# A helical minibinder against ribonuclease P protein from Helicobacter enhydrae

The surface covered in this case was a helical stretch of the ribonuclease P protein component of Helicobacter enhydrae, together with the loop residues on either side. The binder, a 77-residue miniprotein, lay against it with its first and third helices.

Target sequence: MVTLKSKAEFDFVYKYGFRQHCKILSLYTIDIPHFKTENKVFTYKERKALSLFSAVREDYLIGLSVSKKNGNAPQRNKIKRRLRAFCRNHQKDLQSHILLFVARDGILDCTYSALEEEIWKMLNKRRKSV

Starting binder: NVAARLDALGQRVFNIHMQISPYADEPGGEAKIEEAKARFEAVMKEAEKISPDFVKEQRDFHNLFLSLIEKRMAKRQ

Predicted starting complex, target first:
Amino acid sequence: MVTLKSKAEFDFVYKYGFRQHCKILSLYTIDIPHFKTENKVFTYKERKALSLFSAVREDYLIGLSVSKKNGNAPQRNKIKRRLRAFCRNHQKDLQSHILLFVARDGILDCTYSALEEEIWKMLNKRRKSV
Amino acid sequence: NVAARLDALGQRVFNIHMQISPYADEPGGEAKIEEAKARFEAVMKEAEKISPDFVKEQRDFHNLFLSLIEKRMAKRQ
């Protein structure tokens, strides 16, 4: 598991990722092997981000966006731990993907099982739309 | 102009990275990595005439890229 680190990396995923929403989170995904680059003009920062993403192709990348409006520091850390646990538990299914999780207001009120179910609903829709 | 020339050189570095990363895990990937190092140095020779700061930045990034590729190749064993 590799994490998104720079603003340029997050910005790339926000701009080019397949976006899905539910009550508890937003999910942006990129399937790296199937990301089409032909006939696209990338900025300098976008080229650097994509070069990095292609280098980790046989692993997966995650980004976690949990803001102060989602809770206090212990609550935000709990959200992050749950999202990281999901990724570790399902890493075989996440290979060669970039996943950006953006917490929404309902995320503190759900169980881990409910969180897991909502994420899978979005991932299964992404697989059908390809 | 200078900005356009540097952008074109950055595009060539990007093309180098995109041409080797899909094949790094396959037999013969080491040869592709050595070829990419040579192509990168050719781009850096042109870039040095324009902006040494750009060269430093690109070398730092290229070294990071190669370290990730080499880590991926080591895992295939």
């Amino acid at each position: 598991m590799v994490t998104l680190k720079s603003k340029a990396e997050f910005d790339f995923v926000y701009k080019y990722g397949f976006r899905q929403h539910c009550k508890i989170l937003s999910l942006y995904t990129i399937d790296i092997p199937h990301f089409k680059t032909e006939n696209k003009v990338f900025t300098y920062k976008e080229r650097k981000a994509l070069s990095l993403f292609s280098a980790v192709r046989e692993d997966y990348l995650i980004g976690l966006s949990v803001s102060k409006k989602n809770g206090n520091a212990p609550q935000r850390n709990k959200i992050k731990r749950r999202l990281r646990a999901f990724c570790r538990n399902h890493q075989k299914d996440l290979q060669s993907h970039i996943l950006l999780f953006v917490a929404r207001d309902g995320i503190l009120d759900c169980t881990y099982s409910a969180l897991e179910e909502e994420i899978w609903k979005m991932l299964n829709k992404r697989r059908k739309s390809v | 102009n200078v900005a356009a020339r540097l952008d074109a050189l950055g595009q060539r570095v990007f093309n180098i990275h995109m041409q080797i990363s899909p094949y790094a895990d396959e037999p013969g990937g080491e040869a592709k990595i050595e070829e990419a190092k040579a192509r990168f140095e050719a781009v850096m020779k042109e870039a040095e005439k324009i902006s040494p700061d750009f060269v430093k930045e690109q070398r730092d990034f290229h070294n990071l890229f190669l370290s990730l590729i080499e880590k991926r190749m080591a895992k295939r064993q």

At one end of the target site were Phe42, Tyr44 and the basic pair Arg47 and Lys48. The middle mixed the nonpolar Leu50, Leu52, Ala55 and Val56 with the small polar Ser51 and Ser54, and a loop bearing Arg57 and Glu58 followed.

All structures and binding outcomes here are computed predictions, with no affinity measurements behind them. Each mutant carried two swaps and was compared with the reference, meaning the best design up to that point, initially the starting binder.

## 1. F54L and F65N

Both swaps lay in the binder's third helix, where Phe54 had no steady contact with the target and Phe65 packed against target Ser51 and Ala55. The mutant was computed to be strongly unfavorable, and no reliable bound arrangement emerged. A small polar amide probably covered the alanine methyl group poorly, although the leucine may also have disturbed the binder's own packing.

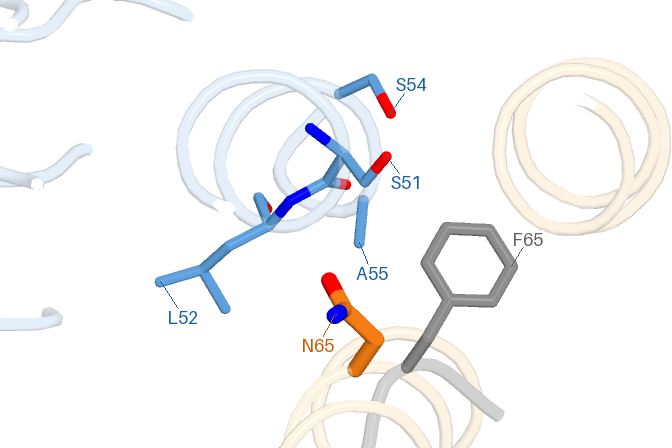
The F65N swap beside target Ser51, Leu52, Ser54 and Ala55, with the old side chain in gray, the new one in orange and target residues in blue. In every panel, a dashed line is a polar contact in that particular model; some don't hold up in repeat predictions, and the text doesn't count them.

## 2. F14D and D25R

In the first helix, binder Phe14 rested on target Phe42, Arg47 and Leu50, while binder Asp25 lay against the similarly charged target Glu58. Together the swaps were computed to be highly unfavorable, leaving the binder's position uncertain. Arginine might have relieved the repulsion, but aspartate put a charge on a largely nonpolar patch, where shedding water was likely to be costly.

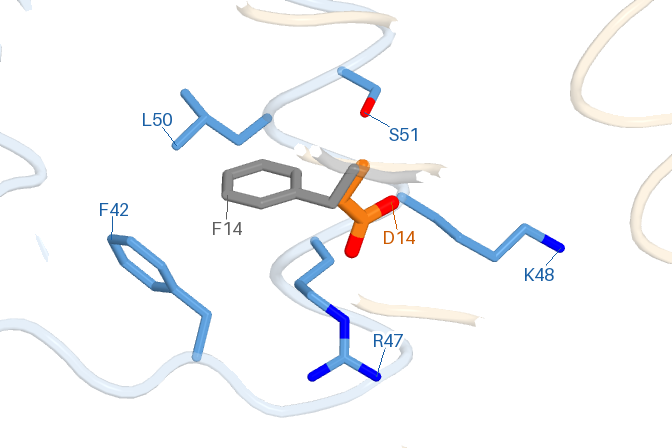
The F14D swap, laid onto the earlier design's pose, with target Phe42, Arg47, Lys48, Leu50 and Ser51.

## 3. E57Q and F65N

Binder Glu57 formed a hydrogen bond with target Tyr44 and a salt bridge with target Lys48. Its swap was combined with asparagine in place of binder Phe65, the ring over target Ser51 and Ala55. This pairing was computed to be very unfavorable and gave no dependable complex. Glutamine lacked the charge for a salt bridge, but the swap shared with the first mutant made F65N the stronger suspect.

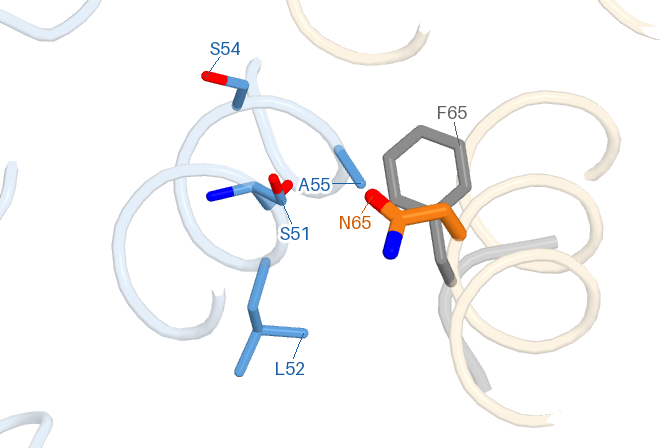
The F65N swap with target Ser51, Leu52, Ser54 and Ala55.

## 4. Q11H and H17L

Binder Gln11 only grazed target Arg47, whereas binder His17 packed against target Ser51 and formed a hydrogen bond with it. The computed effect was sharply unfavorable, and the binder could not be placed with confidence. Leucine offered the serine hydroxyl no polar partner, though the histidine introduced near the arginine could also have been responsible.

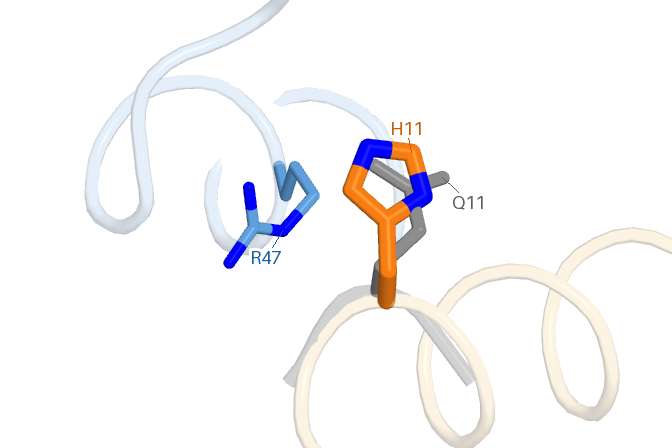
The Q11H swap beside target Arg47.

## 5. Q11Y and H17Y

Tyrosines replaced the same binder residues, Gln11 at the fringe of target Arg47 and His17 against target Ser51. The mutant was computed to be unfavorable by a wide margin, with no trustworthy model of the complex. Tyrosine can form hydrogen bonds, so polarity alone seemed an incomplete explanation. One or both positions may have been sensitive to side-chain shape.

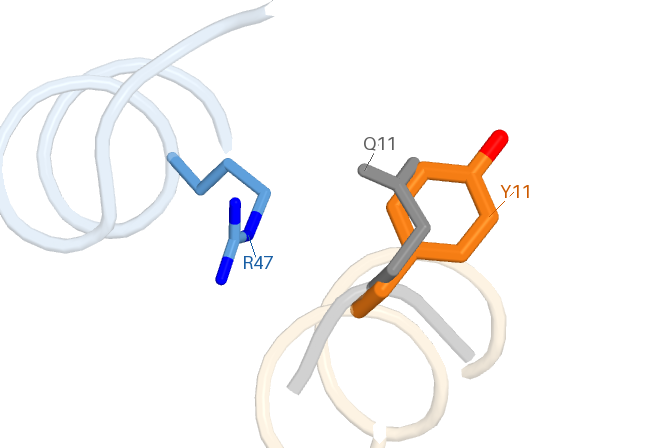
The Q11Y swap beside target Arg47.

## 6. S21K and R72Q

These swaps approached target Ser54 from different helices. Binder Ser21 packed against it and made a hydrogen bond, while binder Arg72 bonded to the backbone of target Ser54 and Ala55 and lay along target Arg57 and Glu58. Changing both was computed to be strongly unfavorable, and no clear binding mode remained. Lysine may have been too long for the serine's place, and glutamine too short to reach the backbone carbonyls near the end of the target helix.

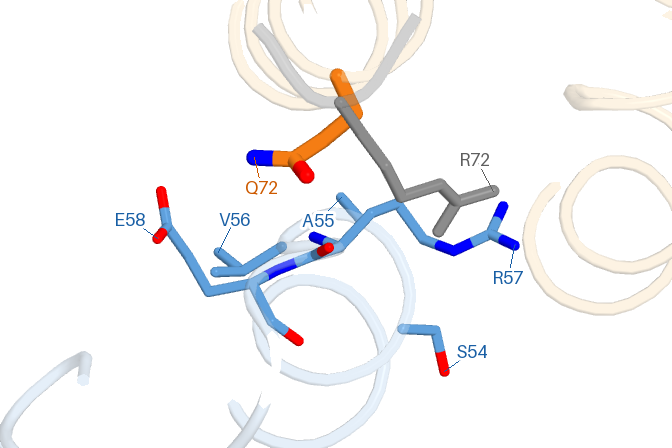
The R72Q swap with the target segment from Ser54 to Glu58.

## 7. G10Y and R72Y

Binder Gly10 made only glancing contact with target Arg47, and binder Arg72 supplied hydrogen bonds to the target backbone at Ser54 and Ala55. Tyrosine at both positions was computed to be heavily unfavorable, with the docking left unresolved. A neutral phenol probably could not stand in for the guanidinium group, whose charge and several donors suit exposed carbonyls. The effect of added bulk at binder position 10 could not be separated out.

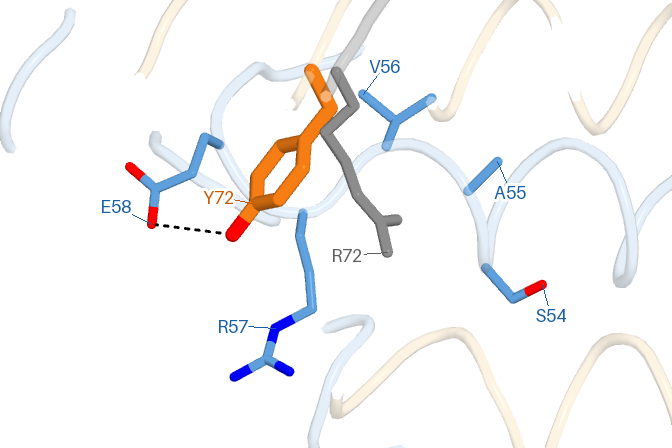
The R72Y swap with target Ser54, Ala55, Val56, Arg57 and Glu58.

## 8. F61H and F65H

One turn apart on the third helix, binder Phe61 covered target Lys48, Ser51 and Leu52, and binder Phe65 covered target Ser51 and Ala55. The double histidine mutant was computed to be very unfavorable and yielded no convincing complex. Both side chains remained aromatic but became smaller and more polar, which suggested that this surface needed hydrophobic coverage more than rings as such.

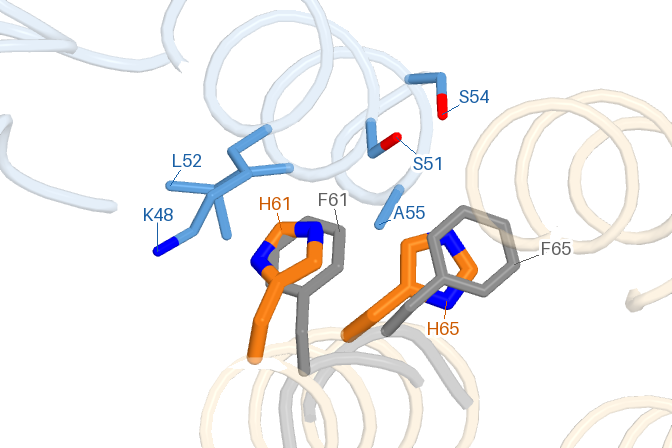
The F61H and F65H swaps over target Lys48, Ser51, Leu52, Ser54 and Ala55.

## 9. F65M and R72Y

Target Ala55 was a partner of both residues changed here, receiving packing from binder Phe65 and a backbone hydrogen bond from binder Arg72. The outcome was computed to be deeply unfavorable, without a reliable bound structure. Methionine preserved hydrophobicity, if not the flat shape of the ring, but R72Y had already appeared in a poor mutant, so methionine's own merit remained unknown.

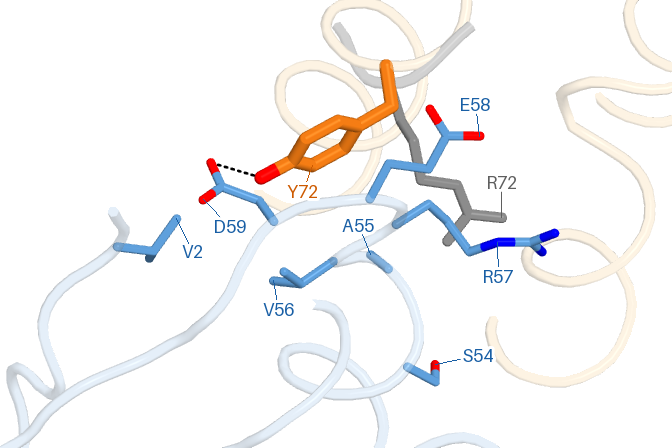
The R72Y swap with target Val2 and the segment from Ser54 to Asp59.

## 10. P22N and L64K

Binder Pro22, in the first helix, scarcely reached target Arg57, and binder Leu64, in the third, packed against target Leu52. This mutant was computed to be favorable and became the reference, so both swaps were carried forward.

Binder Asn22 formed a hydrogen bond with target Arg57, and binder Lys64 still lay on target Leu52, presumably through its methylene chain. The new bond was a plausible source of the gain, as was removing a proline from a helix, though neither swap was tested alone. Binder His17 lost its contacts with target Ser51, suggesting that their loss did not by itself explain the fourth and fifth mutants.

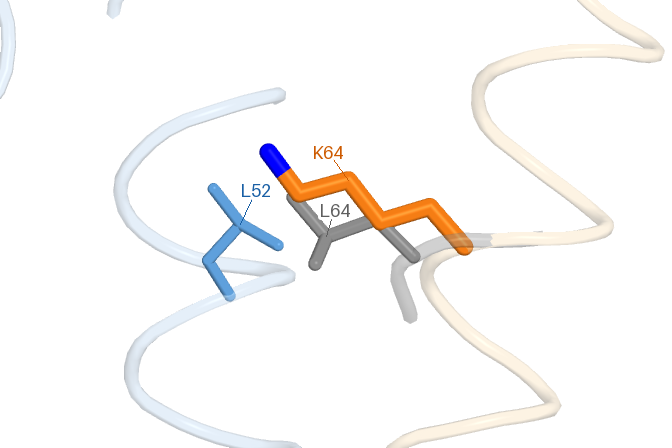
The L64K swap beside target Leu52.

## 11. Q58L and F61E

Binder Gln58 just brushed target Tyr44, while binder Phe61 spanned target Lys48, Ser51 and Leu52. Against the new reference, the pair was computed to be unfavorable.

Binder Leu58 found no steady partner, and binder Glu61 packed only against target Lys48, without a salt bridge. Elsewhere, binder Gln11 gained a hydrogen bond to target Arg47 and binder Met18 reached target Ser51. These additions apparently did not make up for the lost cover over target Leu52.

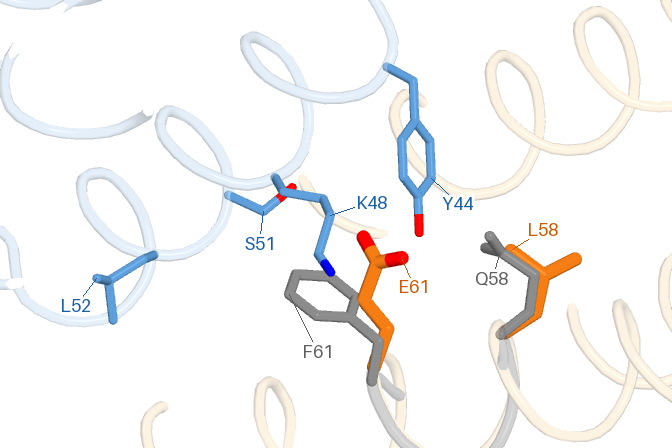
The F61E and Q58L swaps with target Tyr44, Lys48, Ser51 and Leu52.

## 12. F14D and K64W

Aspartate replaced binder Phe14, which sat on target Phe42, Arg47 and Leu50, and tryptophan replaced binder Lys64, which touched target Leu52. The combination was computed to be severely unfavorable, and the binder had no well-defined placement. F14D had now fared badly with two different companions, pointing to loss of the hydrophobic contact as the likely cause and leaving tryptophan's effect undetermined.

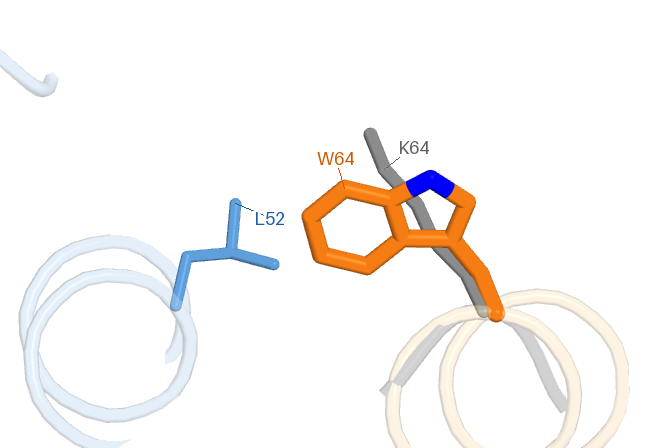
The K64W swap, laid onto the earlier design's pose, beside target Leu52.

## 13. G10W and R76N

These swaps lay at opposite edges of the interface, where binder Gly10 skimmed target Arg47 and binder Arg76 skimmed target Glu58. Their computed effect was essentially neutral, and the reference was kept.

Binder Trp10 packed against target Tyr44, Arg47 and Lys48 and formed a hydrogen bond with the Tyr44 backbone, while binder Asn76 stayed marginal. Binder Gln11 gained a bond to target Arg47, but binder Glu57 lost its packing on target Tyr44. The contacts did not explain why a richer interface brought no predicted gain. They did show room for a large ring at position 10, which cast further suspicion on R72Y in the seventh mutant.

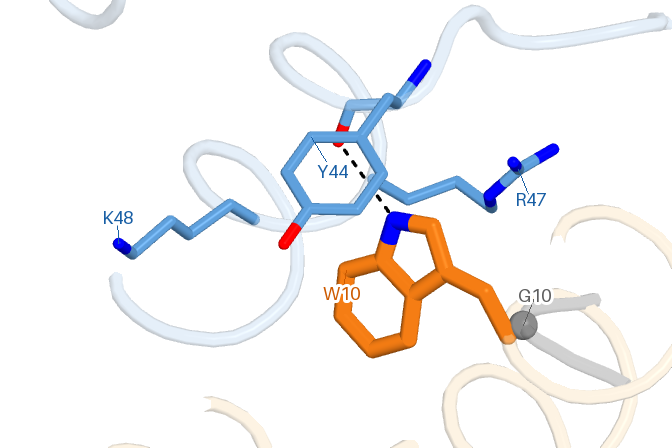
The G10W swap with target Tyr44, Arg47 and Lys48.

## 14. D25S and Q58E

In the reference, binder Asp25 made a salt bridge with target Arg57 but also sat close to the negative target Glu58. Binder Gln58 had only slight contact with target Tyr44. The two swaps were computed to be favorable, and this mutant became the reference.

Binder Ser25 formed a hydrogen bond with target Arg57 without bringing a charge near target Glu58, which gained a salt bridge with binder Arg72. At the other end, the binder's new Glu58 bonded to target Tyr44 and paired with target Lys48, while binder Glu57 let go of the tyrosine. Better charge matching at either end, or both, probably accounted for the gain.

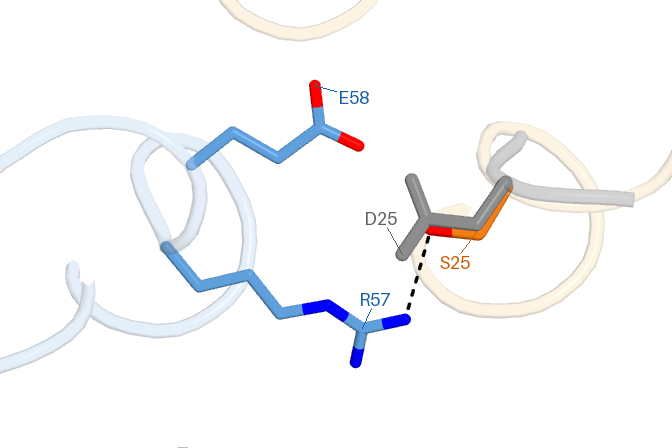
The D25S swap beside target Arg57 and Glu58.

## 15. F61Y and R76Y

Binder Phe61 still packed against target Lys48, Ser51 and Leu52, and binder Arg76 now formed a salt bridge with target Glu58. Replacing both with tyrosine was computed to be strongly unfavorable.

Binder Tyr61 kept the packing and added a hydrogen bond to the backbone of target Lys48, whereas binder Tyr76 merely lay against target Glu58. The lost salt bridge, which the reference had lacked when R76N was tolerated, may have mattered, as may the cost of burying a hydroxyl. The contacts alone did not account for so large a decline.

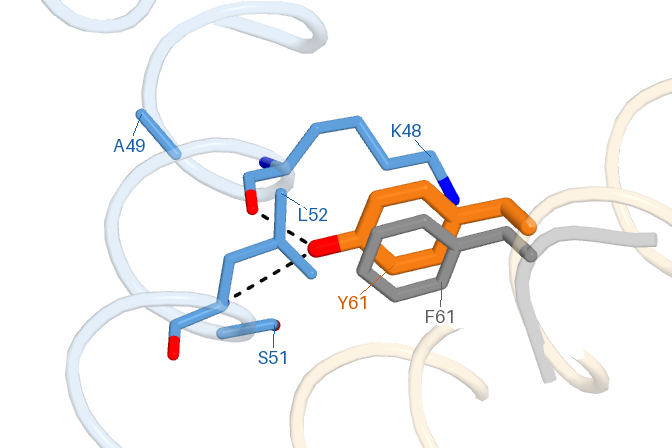
The F61Y swap with target Lys48, Ala49, Ser51 and Leu52.

## 16. S21R and F65H

Binder Ser21 fitted against target Ser54, with hydrogen bonds to its side chain and backbone, and binder Phe65 covered target Ser51 and Ala55. The mutant was computed to be highly unfavorable, and no credible complex was obtained. Like lysine before it, arginine probably crowded the serine's close fit and brought positive charge near target Arg57. The polar ring at binder position 65 was an equally plausible cause.

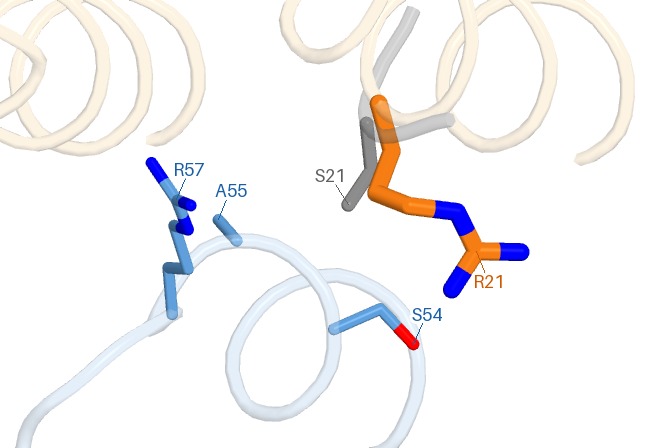
The S21R swap with target Ser54, Ala55 and Arg57.

## The final design and the preferences of the site

The best design was the fourteenth mutant, carrying P22N, D25S, Q58E and L64K. It had a confidently modelled interface and was computed to be far more favorable than the starting binder.

Final binder: NVAARLDALGQRVFNIHMQISNYASEPGGEAKIEEAKARFEAVMKEAEKISPDFVKEERDFHNKFLSLIEKRMAKRQ

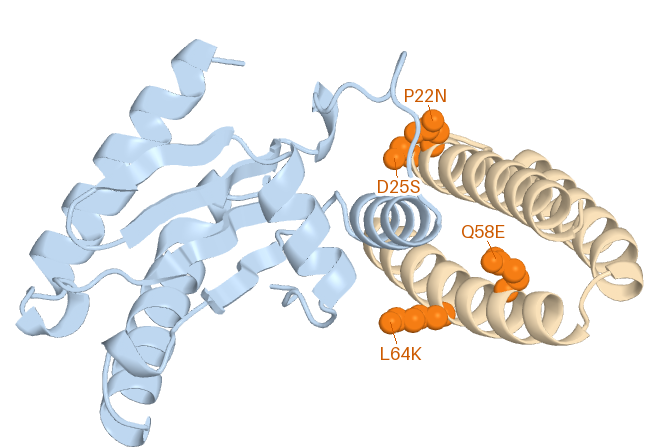
The whole final complex, with the target in pale blue, the binder in pale orange and the side chains that differ from the start as orange spheres.

Because swaps always came in pairs, the preferences of single positions remained inferences. The predictions favored a hydrophobic center, with binder Phe14 on target Phe42, Arg47 and Leu50, and binder Phe61 and Phe65 over the stretch from target Lys48 to Ala55. Binder Met18, Leu68 and Ile69 added packing but were never varied, and position 64 accepted lysine against target Leu52.

Around that center, the predictions favored closely matched polar groups. A small serine at binder position 21 suited target Ser54, and neutral hydrogen-bonding side chains at binder positions 22 and 25 suited target Arg57. Acidic binder residues met the basic end of the site, Asp7 pairing with target Arg47 and Glu58 with target Tyr44 and Lys48. Binder Arg72 held the target backbone at Ser54 and Ala55 and, with binder Arg76, paired with target Glu58.

The predictions argued against polar or charged replacements for the three interface phenylalanines, long basic side chains at binder position 21, loss of binder Arg72, and probably an acid close to target Glu58. They also counseled caution in changing binder positions 11 and 17 together, and gave no reward to a mutant that merely added bulky contacts at the rim.